Biochemist: Which surface of the target does this binder cover?

Structural biologist: The target is a HEAT repeat domain-containing protein from Gammaproteobacteria. The binder, a helical miniprotein of 66 residues, lies across several target helices and the N-terminal tail, a surface that mixes acidic side chains with hydrophobic patches. Every structure and outcome here is computed, not measured.

Biochemist: The target sequence is: MTKELSSEDCKKCIGYLLERSEDANTRVAAAESLMYCIGQAPKDALFKVLMDDSEPDYMREEAAGSLGTLWAESEIEYERLIQIQPPLLDEVLCDFDLYNLKLNKSKLGKSLNLFVERYVGRKFMA

The starting binder is: MRYSRRVRAKARAFVRAMRHSDDFDEVMEVAEEVAPDFFDDEESIEEFVEYVEILLERAERMRRGR

Predicted structure:
Amino acid sequence: MTKELSSEDCKKCIGYLLERSEDANTRVAAAESLMYCIGQAPKDALFKVLMDDSEPDYMREEAAGSLGTLWAESEIEYERLIQIQPPLLDEVLCDFDLYNLKLNKSKLGKSLNLFVERYVGRKFMA
Amino acid sequence: MRYSRRVRAKARAFVRAMRHSDDFDEVMEVAEEVAPDFFDDEESIEEFVEYVEILLERAERMRRGR
Repeated sequence: MTKELSSEDCKKCIGYLLERSEDANTRVAAAESLMYCIGQAPKDALFKVLMDDSEPDYMREEAAGSLGTLWAESEIEYERLIQIQPPLLDEVLCDFDLYNLKLNKSKLGKSLNLFVERYVGRKFMA
Repeated sequence: MRYSRRVRAKARAFVRAMRHSDDFDEVMEVAEEVAPDFFDDEESIEEFVEYVEILLERAERMRRGR
């Protein structure tokens, strides 16, 4: 089933994702399933996990992938995007390349803009 | 993460593109048919199909609330 999740199921996934003591496989499945959700709350939860240095790398990567998908399917939150550092930034930007999205360079800031052009943008375009 | 970034990202995009389907077997059949269009090497083709299945199964688990 590839349908969007119900509002109730999305709330459950957010709850599982944000509970650090929850079973790791459940947290991973919750992070992945949030890409089927609509609205701001899934984005907020995924970004919180993505930016938390105390989270295991695999959880941060799952959050980055789902957030990238949500941004590509809806609206990119540029003020958050510019905060994400490699290698997690690569996870997000890979989705953008697959969706043929054009990033607004004036919103990315000078230094991140140069990084995207040299490292990630060339990979996606080539 | 066992699967490469490009395999995982392509699988996510594929699953979202198939959001109209209610049939797990149909989605997997299409995934197997289109995978060679996305990747040139057999390993990536196999990984794409495997990861699509994982994504679908995990989403179903969340829907059922187990």

Each design is compared with the parent, meaning the best binder so far, and swaps are always in the binder. Met18, in helix 1, hydrogen-bonds through its backbone to target Thr2. Would you expect Met18→Gln to destabilise the complex?

Structural biologist: No, predicted stability stays about the same. Gln18 only grazes target Thr2 and Lys3, and binder Arg16 comes away from target Thr69. Those contacts seem to matter little here, and the parent stays.

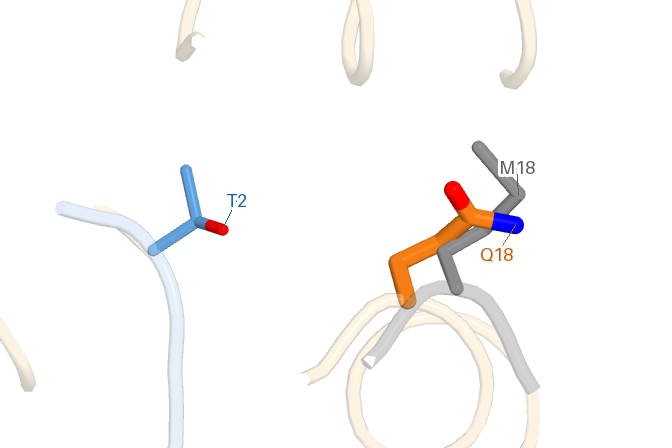
Met18→Gln beside target Thr2, with the old side chain gray, the new one orange and the target blue. Throughout, dashed lines are the polar contacts of just the one model drawn; the text goes by what most predictions agree on, which may be fewer bonds.

Biochemist: Val15, in helix 1, rests against target Thr2 and Tyr36. Is Val15→Gln affinity-enhancing, affinity-reducing or neutral?

Structural biologist: Strongly affinity-reducing, by prediction. The binder cannot be placed reliably, so there are no new contacts to read. A longer, polar side chain probably fits poorly where a compact hydrophobic one meets the tyrosine.

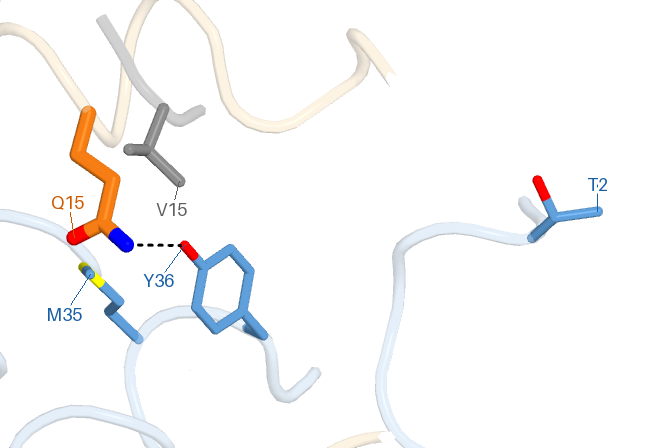
Val15→Gln with target Thr2, Met35 and Tyr36.

Biochemist: Arg58, in helix 3, lies against target Ala29 and forms a salt bridge with Glu32. Does Arg58→Ser lose or gain affinity?

Structural biologist: It gains predicted affinity and becomes the parent. Ser58 still touches target Ala29, hydrogen-bonds to Glu32 and bonds through its backbone to Ser33. Binder Arg2, Tyr51 and Ala59 gain polar contacts with target Glu61, Glu62 and Ser33, respectively. Removing the long arginine may let the helix seat better.

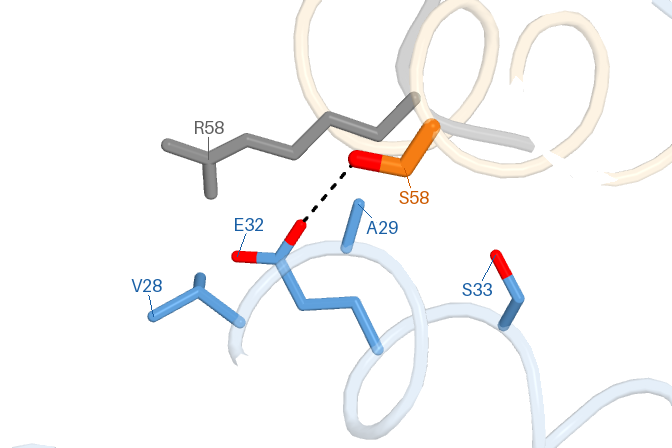
Arg58→Ser with target Ala29, Glu32 and Ser33.

Biochemist: Glu60, in helix 3, just brushes target Met1. Is binding lower or higher after Glu60→Met?

Structural biologist: Neither; computed binding is essentially the same, so Glu60 stays. Met60 settles against target Met1, and a few contacts appear elsewhere, but binder Arg2 loses its salt bridge to target Glu61. Packing against a presumably mobile chain end may be worth little.

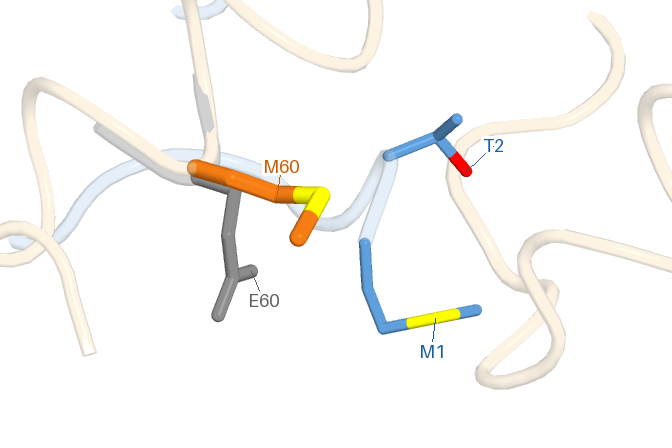
Glu60→Met with target Met1 and Thr2.

Biochemist: Met62, in helix 3, nestles among target Cys13, Tyr16, Ala29, Ala30 and Ser33. Does Met62→Ile leave binding increased, decreased or unchanged?

Structural biologist: About unchanged in the prediction, and Met62 stays. Ile62 keeps most of those neighbours, trading target Ser33 for Asp9 and a backbone hydrogen bond to Lys12. This largely hydrophobic pocket appears to accept either shape.

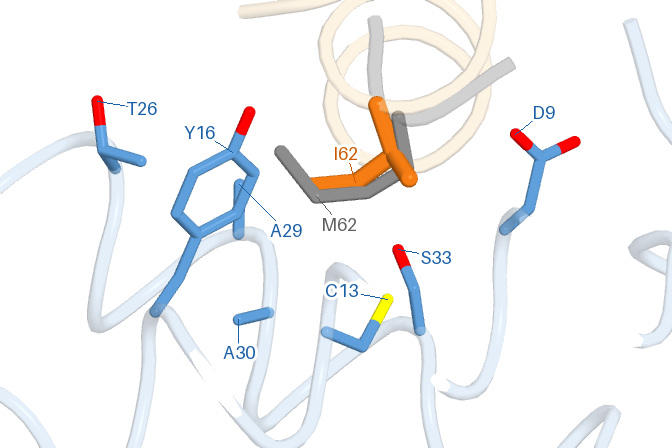
Met62→Ile with target Asp9, Cys13, Tyr16, Ala29, Ala30 and Ser33.

Biochemist: In the Ser58 parent, Met18 has no lasting target contact. Does Met18→Gln make a stronger or weaker binder here?

Structural biologist: A stronger one, as modelled, and it becomes the parent. Gln18 lies against target Thr2 and hydrogen-bonds to it through its backbone. The same swap is neutral in the starting binder, so Ser58 may shift the pose enough for glutamine to become useful.

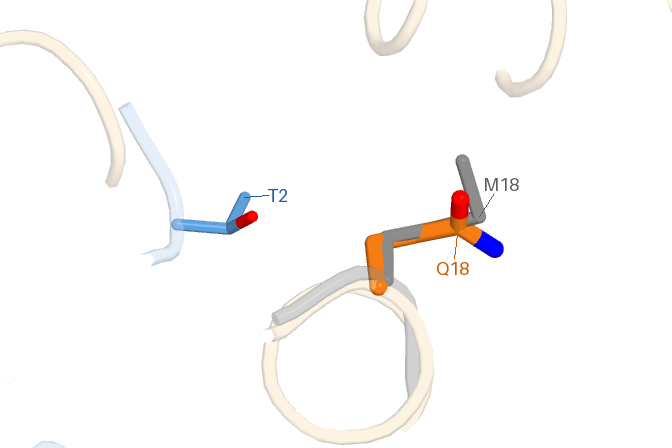
Met18→Gln with target Thr2.

Biochemist: Ser21, in the loop after helix 1, also bonds through its backbone to target Thr2. Would you expect Ser21→Asn to destabilise the complex?

Structural biologist: No, stability is expected to stay much the same. Asn21 keeps that bond, plausibly because it needs no particular side chain. Binder Asp22 loses its salt bridge to target Lys3 at no evident cost. Ser21 remains.

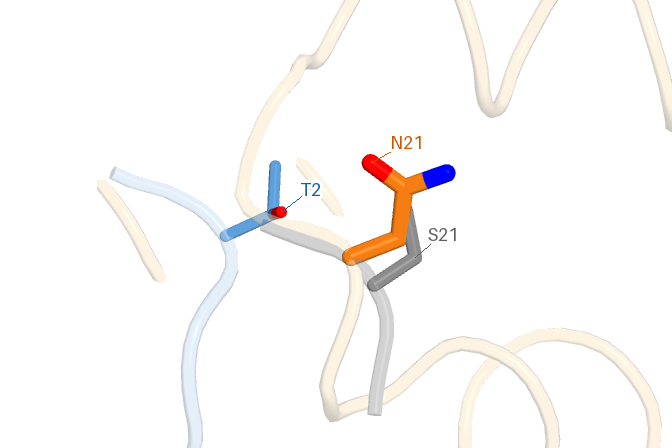
Ser21→Asn with target Thr2.

Biochemist: In helix 1, Ala13 touches target Tyr99, while Ala17 has no consistent partner. How would you classify Ala13→Phe + Ala17→Ser?

Structural biologist: It is predicted to be affinity-enhancing, and both swaps enter the parent. Phe13 reaches target Leu98 as well as Tyr99, while Ser17 stays free. Some contacts go, including binder Arg12's hydrogen bond to target Thr69. The ring plausibly buries more hydrophobic surface, but neither swap appears alone, so the credit cannot be assigned.

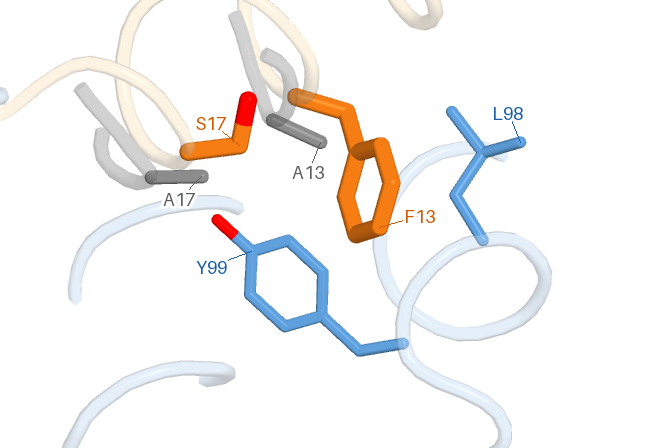
Ala13→Phe + Ala17→Ser with target Leu98 and Tyr99.

Biochemist: Leu55, in helix 3, presses against target Glu32 and Met35, and its backbone bonds to Tyr36. Does Leu55→Val lose or gain affinity?

Structural biologist: It loses predicted affinity. Val55 hardly reaches any of the three. Valine is shorter and less comfortable in a helix, and probably leaves this spot underfilled.

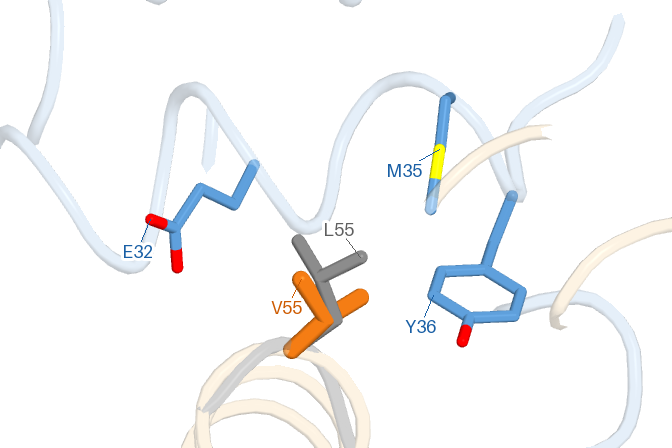
Leu55→Val with target Glu32, Met35 and Tyr36.

Biochemist: Arg66, at the binder's C-terminus, skims target Tyr16 and Thr26. Is binding lower or higher after Arg66→Lys?

Structural biologist: Essentially the same, as computed, so Arg66 stays. Lys66 touches target Thr26 and forms a salt bridge with Glu22. An ion pair at a chain end probably adds little, since water competes for both charges.

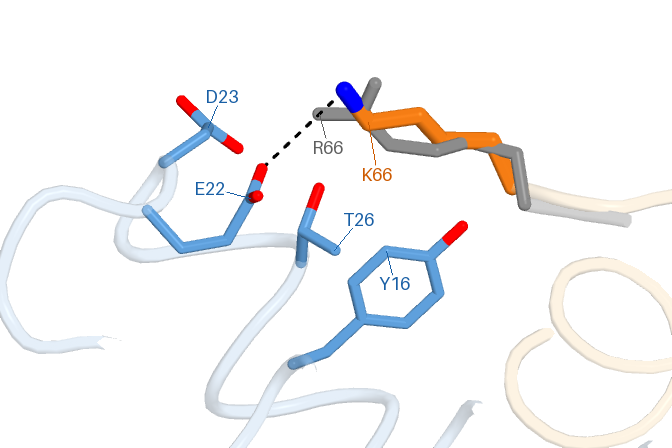
Arg66→Lys with target Tyr16, Glu22, Asp23 and Thr26.

Biochemist: Arg12, in helix 1, lies against target Met35, bonds to the Gly65 backbone and forms salt bridges with Glu91 and Asp95. Binder Arg19, in the following loop, pairs with target Glu73. What is the effect of Arg12→Met + Arg19→Lys?

Structural biologist: Predicted binding is greatly decreased, with no dependable bound arrangement. Methionine cannot replace arginine's salt bridges, whereas lysine retains the charge. That makes position 12 the likelier cause, though this pair cannot establish it.

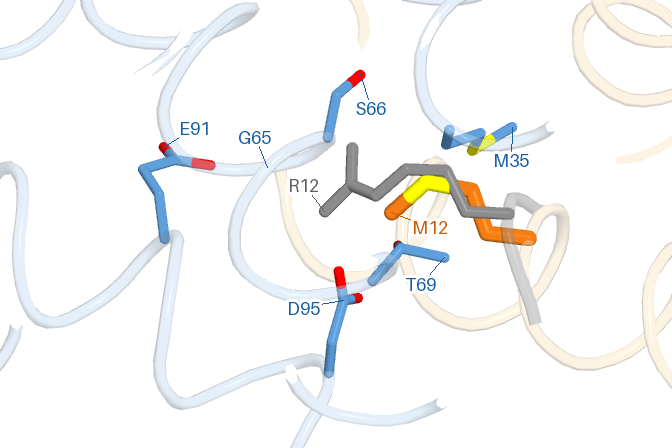
Arg12→Met with target Met35, Gly65, Glu91 and Asp95.

Biochemist: Back to Arg66 and its glancing contact with target Tyr16 and Thr26. Is Arg66→His a stronger or weaker binder?

Structural biologist: Neither; it is modelled about on par with the parent, which stays. His66 makes no persistent contact, and a few contacts shift elsewhere. As with lysine, this suggests that the terminal side chain contributes little.

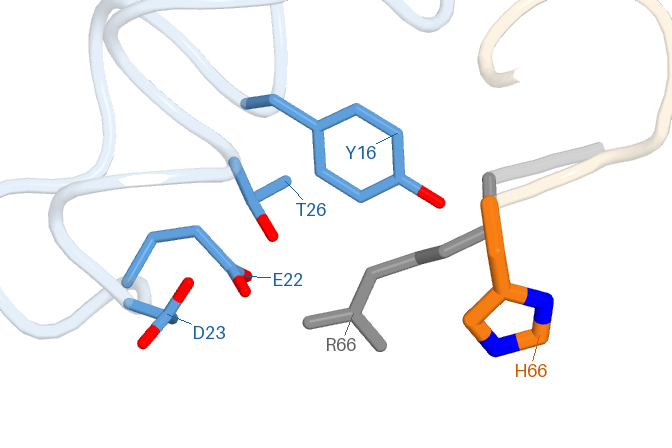
Arg66→His with target Tyr16, Glu22, Asp23 and Thr26.

Biochemist: Arg5, early in helix 1, sits against target Asp90, Glu91 and Cys94, with a salt bridge to Glu91. Would you expect Arg5→Glu to destabilise the complex?

Structural biologist: Yes, it is predicted to be severely destabilised, and no trustworthy pose emerges. Reversing the charge likely replaces attraction with repulsion from the target's two carboxylates.

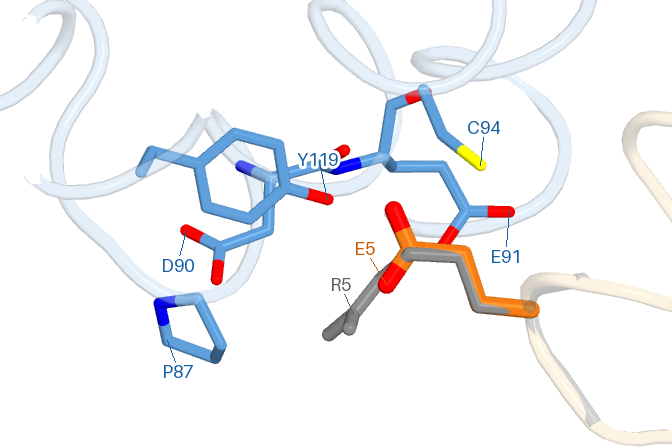
Arg5→Glu laid onto the parent's pose, with target Asp90, Glu91 and Cys94.

Biochemist: Arg12 spans target Met35, Gly65, Glu91 and Asp95, while binder Asp22, in the loop, only grazes target Met1. How would you classify Arg12→Tyr + Asp22→Met?

Structural biologist: Sharply affinity-reducing in the prediction, with the binder's placement uncertain. A rigid, neutral ring probably cannot serve that acidic site. Both designs that remove Arg12 fare badly, which implicates it, although each carries another swap.

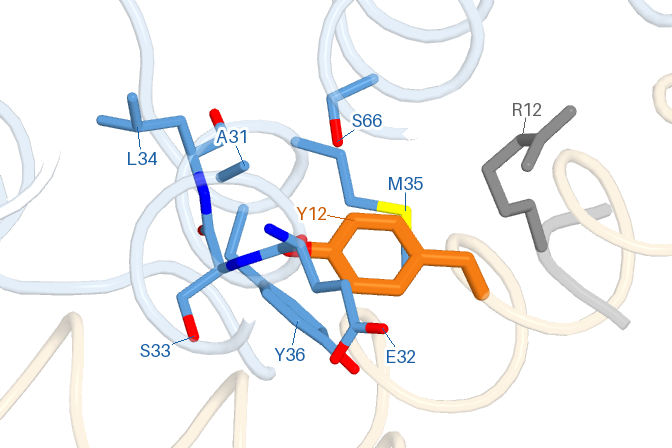
Arg12→Tyr laid onto the parent's pose, with target Glu32, Met35, Tyr36 and Ser66.

Biochemist: Ser58 touches target Ala29 and has hydrogen bonds with Glu32 and Ser33. Does the reversal, Ser58→Arg, lose or gain affinity?

Structural biologist: It loses a great deal of predicted affinity. The salt bridge to target Glu32 returns, but binder Arg19, Tyr51 and Leu55 lose polar contacts with target Glu73, Glu62 and Tyr36, respectively. Accommodating arginine seems to disturb the wider interface by more than its salt bridge repays.

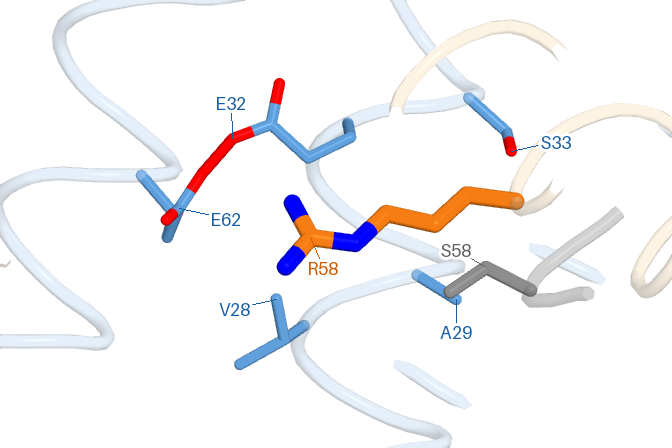
Ser58→Arg with target Ala29, Glu32, Ser33 and Glu62.

Biochemist: Arg2, just before helix 1, forms a salt bridge with target Glu61. Is binding lower or higher after Arg2→Lys?

Structural biologist: Neither; modelled binding holds level, and Arg2 stays. Lys2 finds no regular partner, while binder Ser21 and Arg63 gain contacts with the target's tail. The bridge looks dispensable, perhaps because binder Arg8 also pairs with target Glu61.

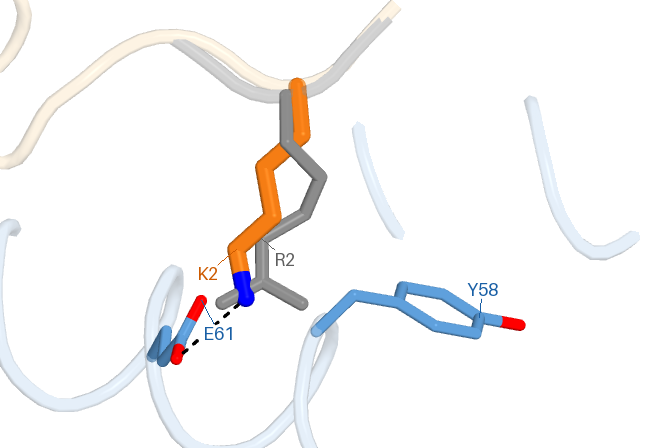
Arg2→Lys with target Tyr58 and Glu61.

Biochemist: Take Ser58 again, against target Ala29, Glu32 and Ser33. Is binding increased, decreased or unchanged by Ser58→His?

Structural biologist: Roughly unchanged, as computed, so serine stays. His58 keeps the contact with target Ala29 and the hydrogen bond to Glu32. Binder Tyr51 and Leu55 lose the same bonds as with arginine, so those losses alone cannot explain arginine's result. Its length or full positive charge may be the problem, since a moderately bulky ring is tolerated.

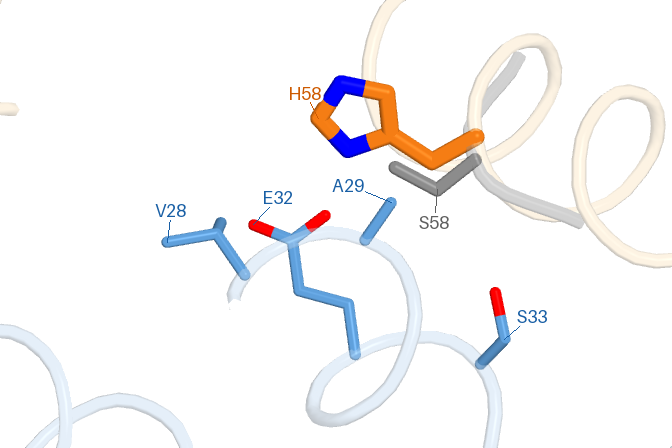
Ser58→His with target Ala29, Glu32 and Ser33.

Biochemist: Leu55 meets target Glu32, Met35 and Tyr36. Is Leu55→Tyr stronger or weaker than the parent?

Structural biologist: Weaker, by prediction. Tyr55 keeps the local contacts and binder Arg6 gains some, but binder Arg2 and Arg12 lose bridges to target Glu61 and Glu91, and binder Val15 leaves target Met35. The larger ring may nudge helix 1 aside. Taken with valine, this suggests a site sized for leucine.

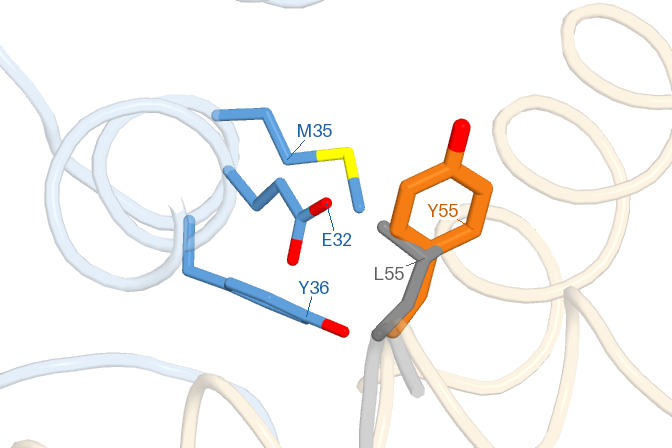
Leu55→Tyr with target Glu32, Met35 and Tyr36.

Biochemist: Ser21 now shares a backbone-to-backbone hydrogen bond with target Met1. Would you expect Ser21→Glu to destabilise the complex?

Structural biologist: Yes, the modelled complex is greatly destabilised. Glu21 has no stable contact, and binder Arg19, Met62 and Gly65 lose their hold on target Glu73, Ser33 and Tyr16, respectively. Since neutral asparagine is tolerated in an earlier parent, added negative charge may shift the loop or the pose, though the contacts do not show how.

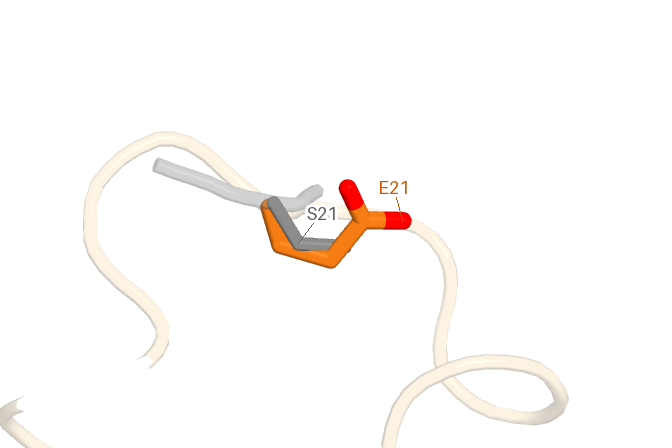
Ser21→Glu with the parent laid onto the new pose and no target residue near enough to draw.

Biochemist: Which design is best overall?

Structural biologist: The one carrying Ala13→Phe + Ala17→Ser + Met18→Gln + Arg58→Ser. Its predicted binding is far better than the starting binder's, and its interface is modelled with confidence.

Its sequence is: MRYSRRVRAKARFFVRSQRHSDDFDEVMEVAEEVAPDFFDDEESIEEFVEYVEILLESAERMRRGR

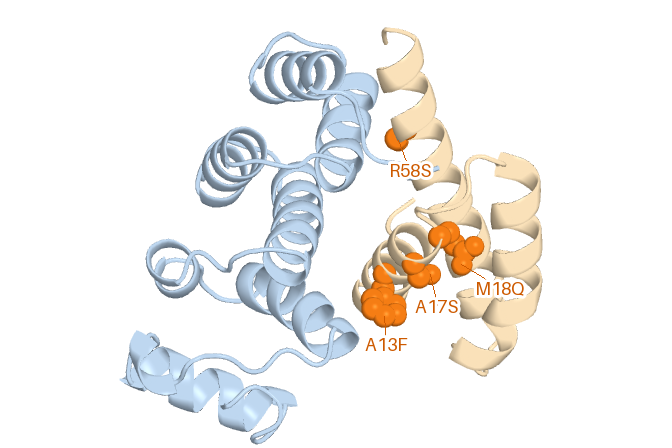
The whole final complex, with the target pale blue, the binder pale orange and side chains that differ from the start as orange spheres.

Biochemist: So what does this target want from a binder?

Structural biologist: On helix 1, the predictions favour positive charge facing the target's acidic patch around Glu91 and Asp95: arginine at 5 and probably at 12. They also favour compact, hydrophobic Val15 against target Met35 and Tyr36. Phe13 over target Leu98 and Tyr99 is supported as a pair with Ser17, and Gln18 helps once Ser58 is present.

On helix 3, they favour leucine at 55 and a hydrogen-bonding serine or histidine at 58 beside target Glu32, and they accept either methionine or isoleucine at 62. Binder positions 2, 60 and 66 tolerate the swaps considered, without gain. The predictions argue against glutamate at 5 or 21, glutamine at 15, valine or tyrosine at 55, and arginine at 58, even though it offers a salt bridge.